# Designing a nanobody against a bacterial YdhG-like protein

The nanobody covers a surface of a bacterial YdhG-like domain-containing protein made mostly of loops, with a few strand residues among them. One part of it offers aromatic and other nonpolar side chains. Beside it lies a polar loop in which two serines flank an arginine.

The target sequence is: MSAEVAAYIAALLPAFRDAALTLRAEIAALLPDHIECMSYAMPGFRAPGKAGKMVVGYAAFKHHLGLYPHSGSIIPQINCAPFKTSRSGVLFTPDSPLPPALIEQIIRARQRELAKPAAK

The starting nanobody is: EVQLLESGGGEVQPGGSLRLSCAASGFTLSSYGMSWYRQAPGKQREWVSYIDTDGLTLYAESVKGRFTISRDNAKNTLYLQMSSLRAEDTAVYYCAKGFPGIDIAIFEFDVGVWGQGTLVTVKP

This is the structural model for those sequences.
């Protein structure tokens, strides 16, 4: 865990801290060779290498947490019900965590997107 | 029609302060996550700050401690109070609104409407 990510998580309220640590551990297990960092004032992981792009980030807000694949094209193509979504993220609470299968689906979809030639 | 109109830009000495305003029309500002972005000449637009519907604020590391995002719901106006300004803060500043029903407008992908921008120049 990077020092900046540790500081971010340590500043959260206890219930959000535990949810963030659990989510981080699940992401880290899916992305063992990825680089942990801060982006958009939130923790996340980027692909290895100097030019590695963000694969996923997560954050806690006042009333919920979110998981963000750093793309506007991933979440709209995935059934995230019953969780609230935006183009860039899926929202959850400490009492209703994201299923591990959904987390993996989102991360793998982002990885497939990054492997394609850009059509941006 | 939904519109965002930035104002308050200008020239300022290093270490100076400015307050930017973003007047919103055609929607209720407090119902959306709102952000400030900036674009320096020859550079990509970068996120500066965000405020959610409940008043939670986030800042890019480069501005944290120097800039304050806020809003006045009665005036339907978003603000960016800038202090301790540096030459690298020179940019056109834009406010940004998310799509309907979206609490988070941190990522450009969640931005539905942009303002036209206001120029901030920090003299060398």

The structures here are predictions, and every effect on binding comes from a computed score rather than an experiment. Residues are numbered sequentially along each chain, not by an antibody scheme.

At the start, the binder's third complementarity-determining region (CDR3) supplies most of the interface. Its Ile104, Ile106 and Phe107 cover the nonpolar patch around target Tyr40, Met42, Phe61 and Tyr68, joined by framework Trp47 and CDR2 Leu56. Binder Phe99, Ile102 and Asp110 meet the polar loop of target Ser86, Arg87 and Ser88. Each variant is made from the running best and compared with it.

## 1. What do Tyr59→Ile, Asp103→Lys, Ile104→Met and Ile106→Asn do together?

The variant scores below the starting design, which stays the running best. Originally, binder Tyr59 in CDR2 and Asp103 in CDR3 only graze target Ala41 and His64, respectively. Both binder isoleucines rest against target Phe61, and Ile106 also meets Tyr40.

With the replacements, the binder cannot be placed reliably, so its new contacts are unknown. A polar asparagine may suit the aromatic patch poorly, but its effect cannot be separated from the other three.

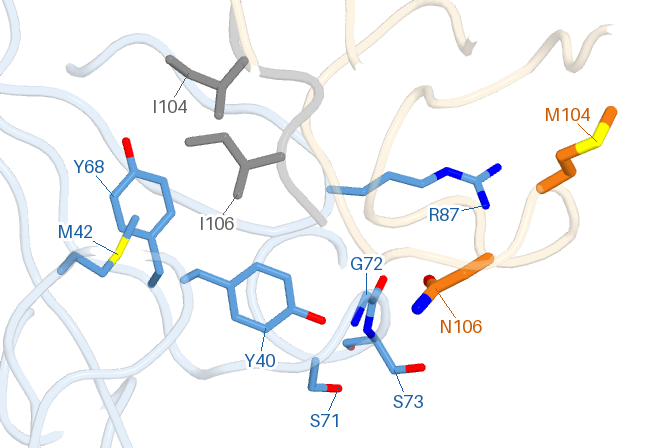
Ile106→Asn and Ile104→Met, laid onto the earlier pose near target Tyr40, Met42 and Tyr68, with old side chains gray, new ones orange and target residues blue. These views use one predicted model apiece and draw its polar contacts as dashes; the text follows the consensus of the predictions, so the two can differ.

## 2. How does Asp110→Tyr fare in CDR3?

It ranks worse, and aspartate stays. Binder Asp110 hydrogen-bonds to target Ser86 and Ser88 and to the backbone of Arg87 and Ser88. The tyrosine variant has no dependable predicted pose. A compact carboxylate can accept hydrogen bonds from several closely spaced donors, an arrangement that a bulky phenol probably cannot reproduce.

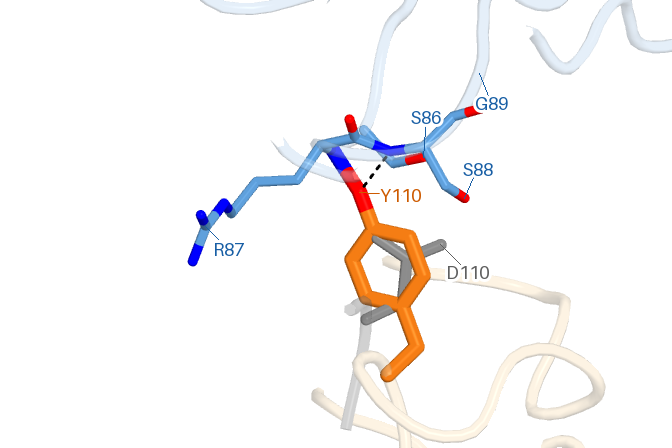
Asp110→Tyr beside target Ser86, Arg87, Ser88 and Gly89.

## 3. What follows from Leu56→Glu in CDR2?

This variant scores below the running best and is set aside. Binder Leu56 lies against the ring of target Phe61, whereas with glutamate the binder's placement is uncertain. The likely cost is trading a nonpolar contact for a charged group that prefers to stay in water.

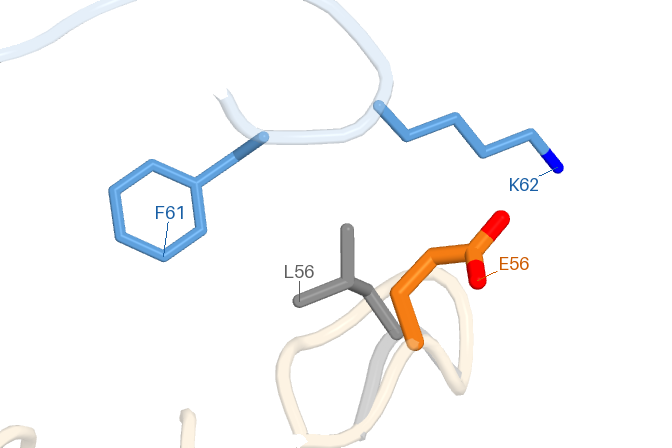
Leu56→Glu, laid onto the earlier pose, with target Phe61 and Lys62.

## 4. How does Asp110→Gln compare?

Glutamine ranks worse, leaving the starting design in place. No trustworthy pose emerges to show whether any of the aspartate's bonds to the target's polar loop survive. Glutamine can form hydrogen bonds, but it is longer and neutral, which suggests that polarity alone is insufficient here.

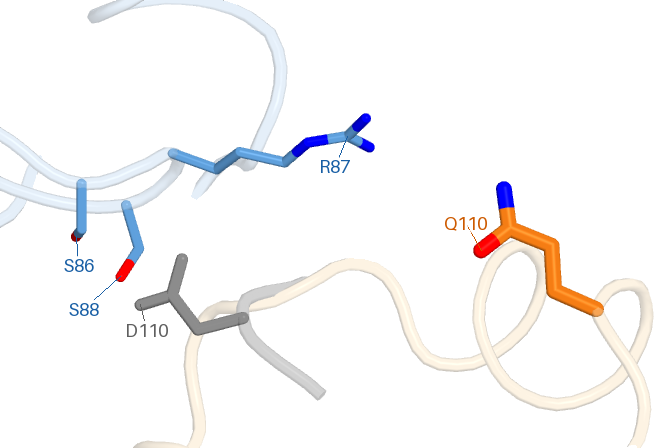
Asp110→Gln, laid onto the earlier pose, with target Ser86, Arg87 and Ser88.

## 5. What does Phe109→Ser do in CDR3?

It scores above the starting design and becomes the running best. Binder Phe109 leans on target Ser71 and Gly72, while Ser109 instead hydrogen-bonds to target Ser88, already a partner of binder Asp110. A small hydroxyl that reinforces this polar cluster appears more useful than a large ring against residues with little nonpolar surface.

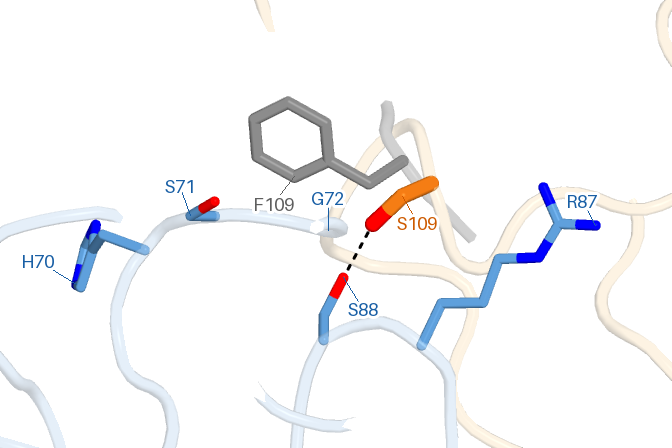
Phe109→Ser among target His70, Ser71, Gly72, Arg87 and Ser88.

## 6. With Ser109 in place, how does Asp110→Gln fare?

The variant ranks far worse and is dropped. In the running best, binder Asp110 keeps its hydrogen bonds to the polar loop and also sits snugly against target Ser88. Glutamine again leaves the pose unresolved, so the neighboring serine apparently cannot make up for losing aspartate.

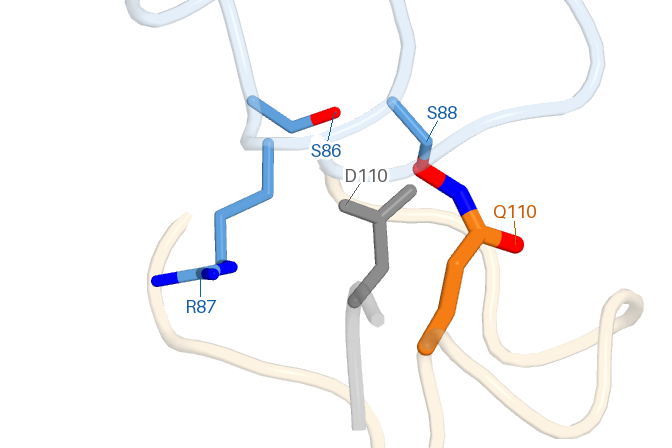
Asp110→Gln next to target Ser86, Arg87 and Ser88.

## 7. What about Asp110→Ser?

Serine scores below the running best, so Asp110 is retained. The aspartate's hydrogen bonds give way to glancing contacts with target Gly72, Arg87 and Ser88. Elsewhere, binder Asp54 loses a salt bridge to target Lys62, and binder Ile106 loses contact with target Phe61. Short and uncharged, serine probably cannot hold the polar loop as aspartate does.

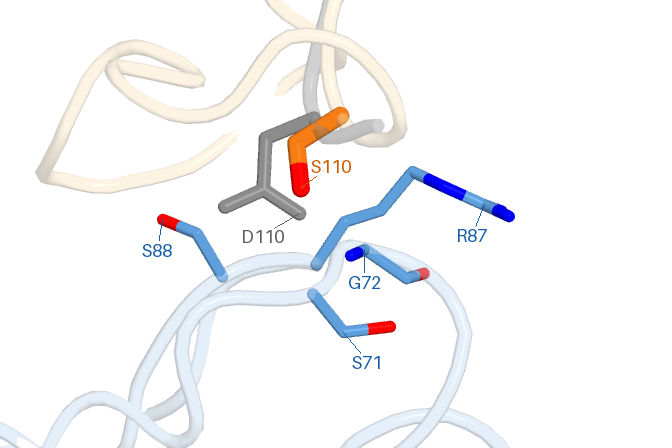
Asp110→Ser, with the old binder laid onto the new pose near target Ser71, Gly72, Arg87 and Ser88.

## 8. What comes of combining Tyr50→Trp, Leu58→Ala, Pro100→Glu and Ile104→Val?

The combination ranks better, and all four replacements join Ser109 in the running best. In CDR2, Trp50 packs against target Phe61, which Tyr50 only brushes, while Ala58 gives up most of leucine's contact with target Ala41. In CDR3, Val104 keeps isoleucine's contact with Phe61, and neither residue at position 100 engages the target consistently.

Tryptophan's broader ring may cover Phe61 more fully, although this variant cannot assign the gain to any one replacement.

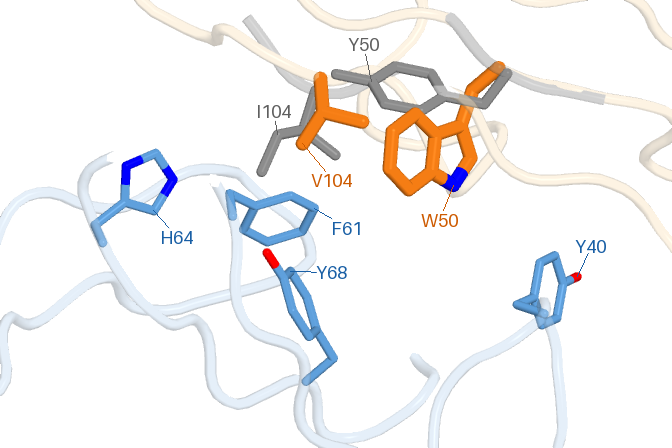
Ile104→Val and Tyr50→Trp with target Tyr40, Phe61, His64 and Tyr68.

## 9. What is the effect of Ile106→Met in CDR3?

Methionine scores below isoleucine and is not kept. Both side chains touch target Tyr40 and Met42, but methionine meets Tyr68 in place of Phe61. Being nonpolar is evidently not the whole requirement: the branched, less flexible isoleucine may fit the space beside Phe61 better.

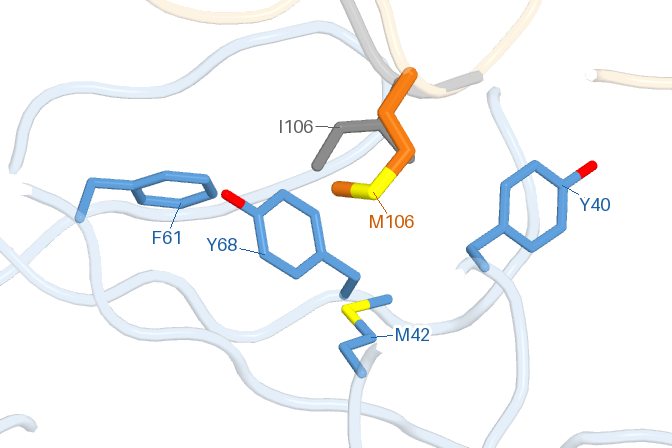
Ile106→Met among target Tyr40, Met42, Phe61 and Tyr68.

## 10. Where does Ser109→Gly rank?

It ranks far worse, so serine stays. Glycine lacks the hydroxyl, and the hydrogen bond to target Ser88 gives way to faint contact with Arg87 and Ser88. Binder Gly101 also loses its backbone hydrogen bond to target Lys84, though binder Asp103 gains contact with target Phe61.

Serine's advantage over phenylalanine therefore seems to involve more than smallness. Its hydrogen bond probably matters, and glycine may also loosen CDR3.

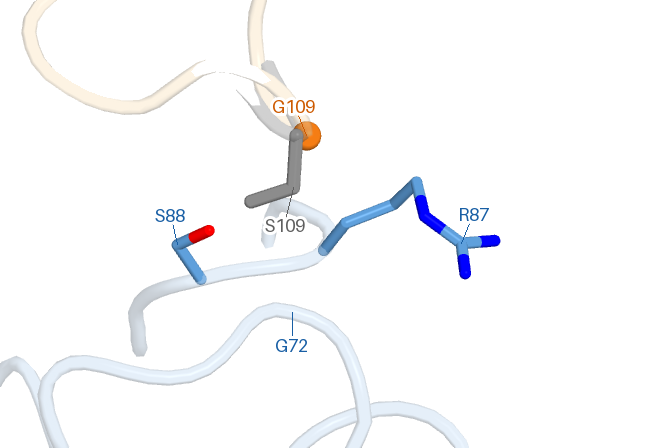
Ser109→Gly near target Gly72, Arg87 and Ser88.

## 11. What does Met34→Thr do in CDR1?

The variant scores far above the running best and takes its place. Neither methionine nor threonine makes a lasting contact with the target, so the contacts do not explain the gain. This position usually points into a nanobody's core and might influence how the loops sit, but that is conjecture.

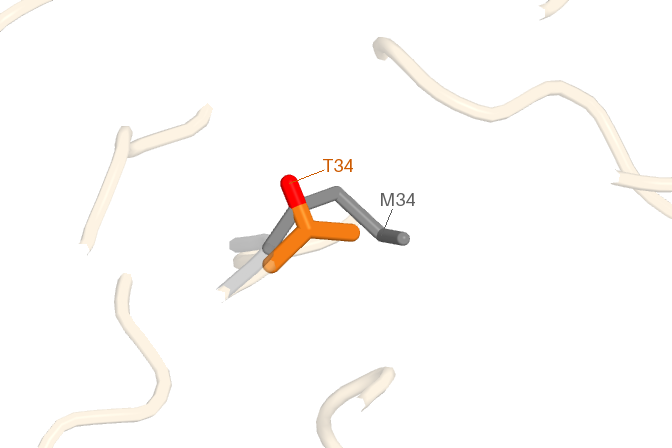
Met34→Thr, with no target residue close enough to be drawn.

## 12. How do Asp52→Ala, Ile102→Asn, Ser109→His and Asp110→His fare together?

They rank far worse, and none is carried forward. The binder shifts on the target. In CDR2, Ala52 settles against target Phe61, which Asp52 hardly reaches. In CDR3, Asn102 trades isoleucine's contact with target Ser86 for a hydrogen bond to Ser88. His109 lies against target His70 and Ser71, and His110 against Ser88, without the hydrogen bonds of the residues they replace.

Binder Trp50 and Asp54 gain hydrogen bonds to the target backbone at Tyr40 and Lys62, respectively, while binder Gly101 loses its bond to Lys84 and Ile106 leaves Phe61. Dismantling the Ser109 and Asp110 network plausibly outweighs the new contacts, though no single cause is isolated.

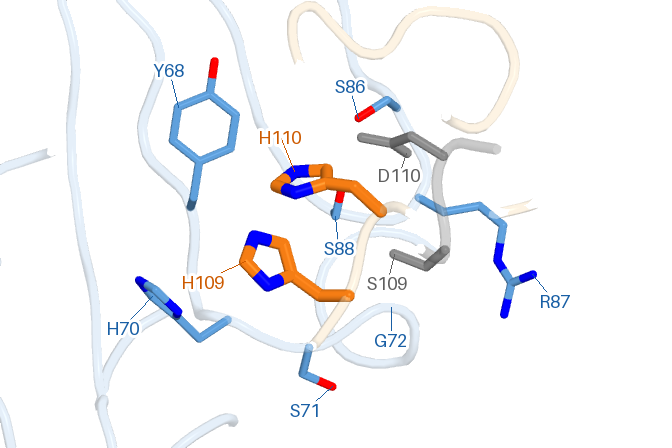
Asp110→His and Ser109→His with target His70, Ser71, Ser86, Arg87 and Ser88.

## 13. What happens with Asp103→Gln in CDR3?

It scores about level with the running best, which keeps Asp103. The aspartate skims target His64 and Lys84, whereas glutamine both packs against His64 and hydrogen-bonds to it. Meanwhile, the backbone bond from binder Gly101 to target Lys84 disappears. The gain and loss may roughly cancel.

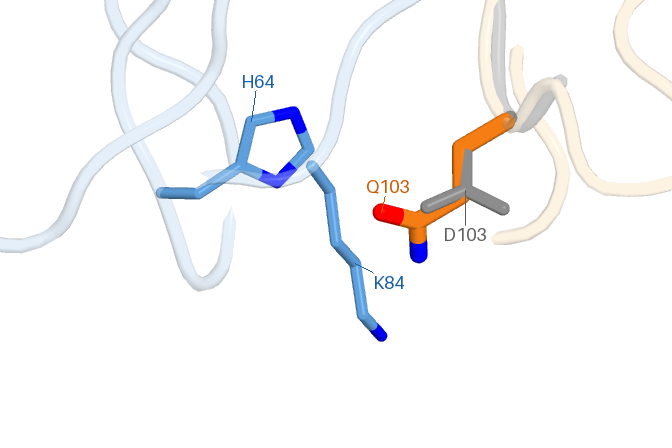
Asp103→Gln with target His64 and Lys84.

## 14. How does Leu56→Val compare in CDR2?

Valine scores far below leucine, which remains. Leucine reaches target Phe61, but valine has no stable target contact. A salt bridge from binder Asp54 to target Lys62 and packing between binder Asp103 and target His64 appear without offsetting the loss. Together with the glutamate variant, this suggests that position 56 needs both reach and nonpolar character.

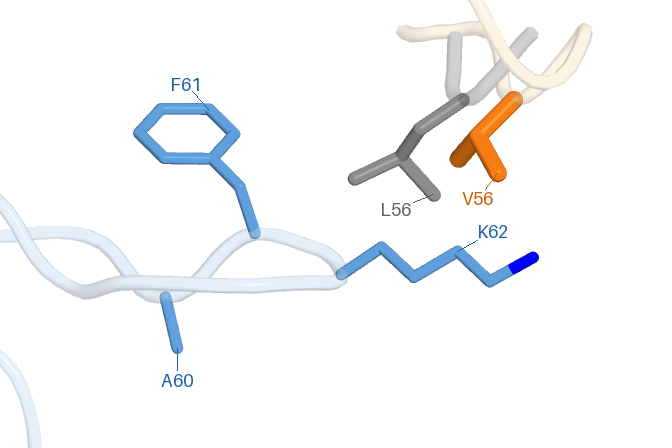
Leu56→Val near target Ala60, Phe61 and Lys62.

## 15. What does Ile102→Asn do alone?

It ranks far worse, and the running best is unchanged. Binder Ile102 rests against target Ser86, while asparagine only grazes Thr85 and Ser86. The hydrogen bond to Ser88 seen in variant 12 does not appear. Even beside a polar loop, a well-fitted nonpolar side chain can apparently contribute more than an amide with no clear partner.

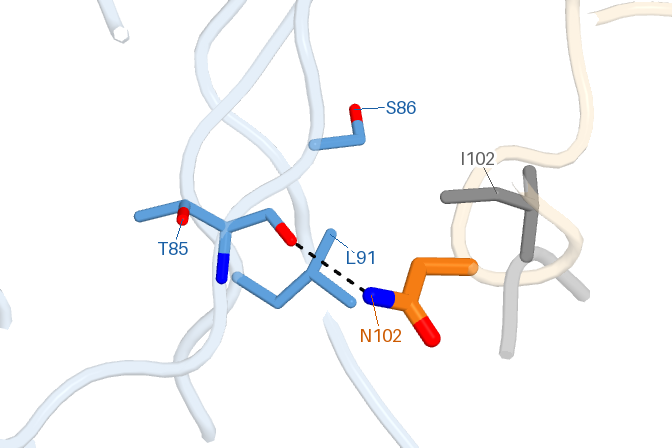
Ile102→Asn beside target Thr85, Ser86 and Leu91.

## 16. What follows from Val104→Ile, a return to the starting residue?

The variant scores far below the running best, so valine stays. Either side chain contacts target Phe61, but with isoleucine, binder Ile106 loses its own contact with that ring and binder Asp110 loses a hydrogen bond to target Ser88. The extra carbon may nudge CDR3 out of position. This isolates a preference for valine in the current design, without settling what its three companions from variant 8 contribute.

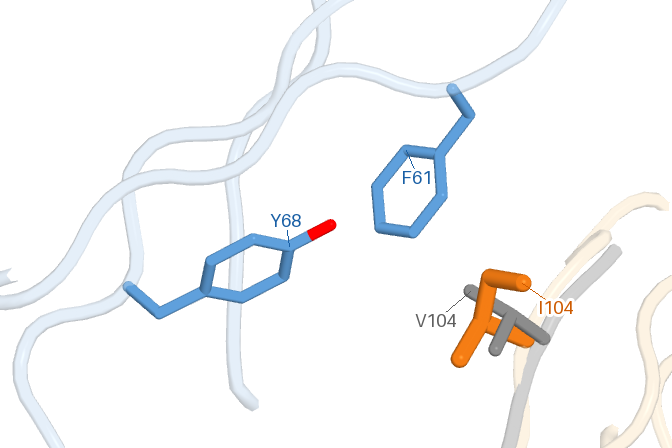
Val104→Ile with target Phe61 and Tyr68.

## What does this target want from a binder?

The overall best is variant 11, carrying Met34→Thr, Tyr50→Trp, Leu58→Ala, Pro100→Glu, Ile104→Val and Phe109→Ser. It ranks far better than the start, and its interface is predicted with confidence.

Its sequence is: EVQLLESGGGEVQPGGSLRLSCAASGFTLSSYGTSWYRQAPGKQREWVSWIDTDGLTAYAESVKGRFTISRDNAKNTLYLQMSSLRAEDTAVYYCAKGFEGIDVAIFESDVGVWGQGTLVTVKP

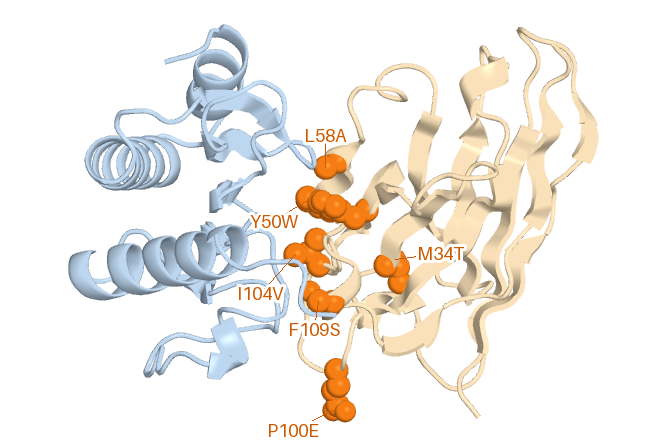
The whole final complex, with the target pale blue, the binder pale orange and side chains that differ from the start as orange spheres.

On the nonpolar patch, the predictions favor hydrophobic side chains of closely matched size and shape. Binder Trp50, Leu56, Val104 and Ile106 surround target Phe61, and even conservative replacements at the last three rank worse. Binder Trp47 covers target Tyr40 and Ala41, and Phe107 spans Tyr40, Met42, Tyr68, His70 and Ser88, though neither is varied here.

At the target's Ser86 to Ser88 loop, they favor aspartate at binder position 110, a small hydrogen-bonding serine at 109 and isoleucine for packing at 102. Nearby, binder Phe99 rests on target Arg87 and the Gly101 backbone bonds to target Lys84. Away from the interface, threonine is preferred to methionine at 34.

The predictions argue against replacing Asp110, putting glycine or a large ring at 109, shortening or charging Leu56, enlarging Val104, or using methionine at 106 or asparagine at 102. They favor keeping the packing around Phe61 and the polar loop's hydrogen bonds intact together.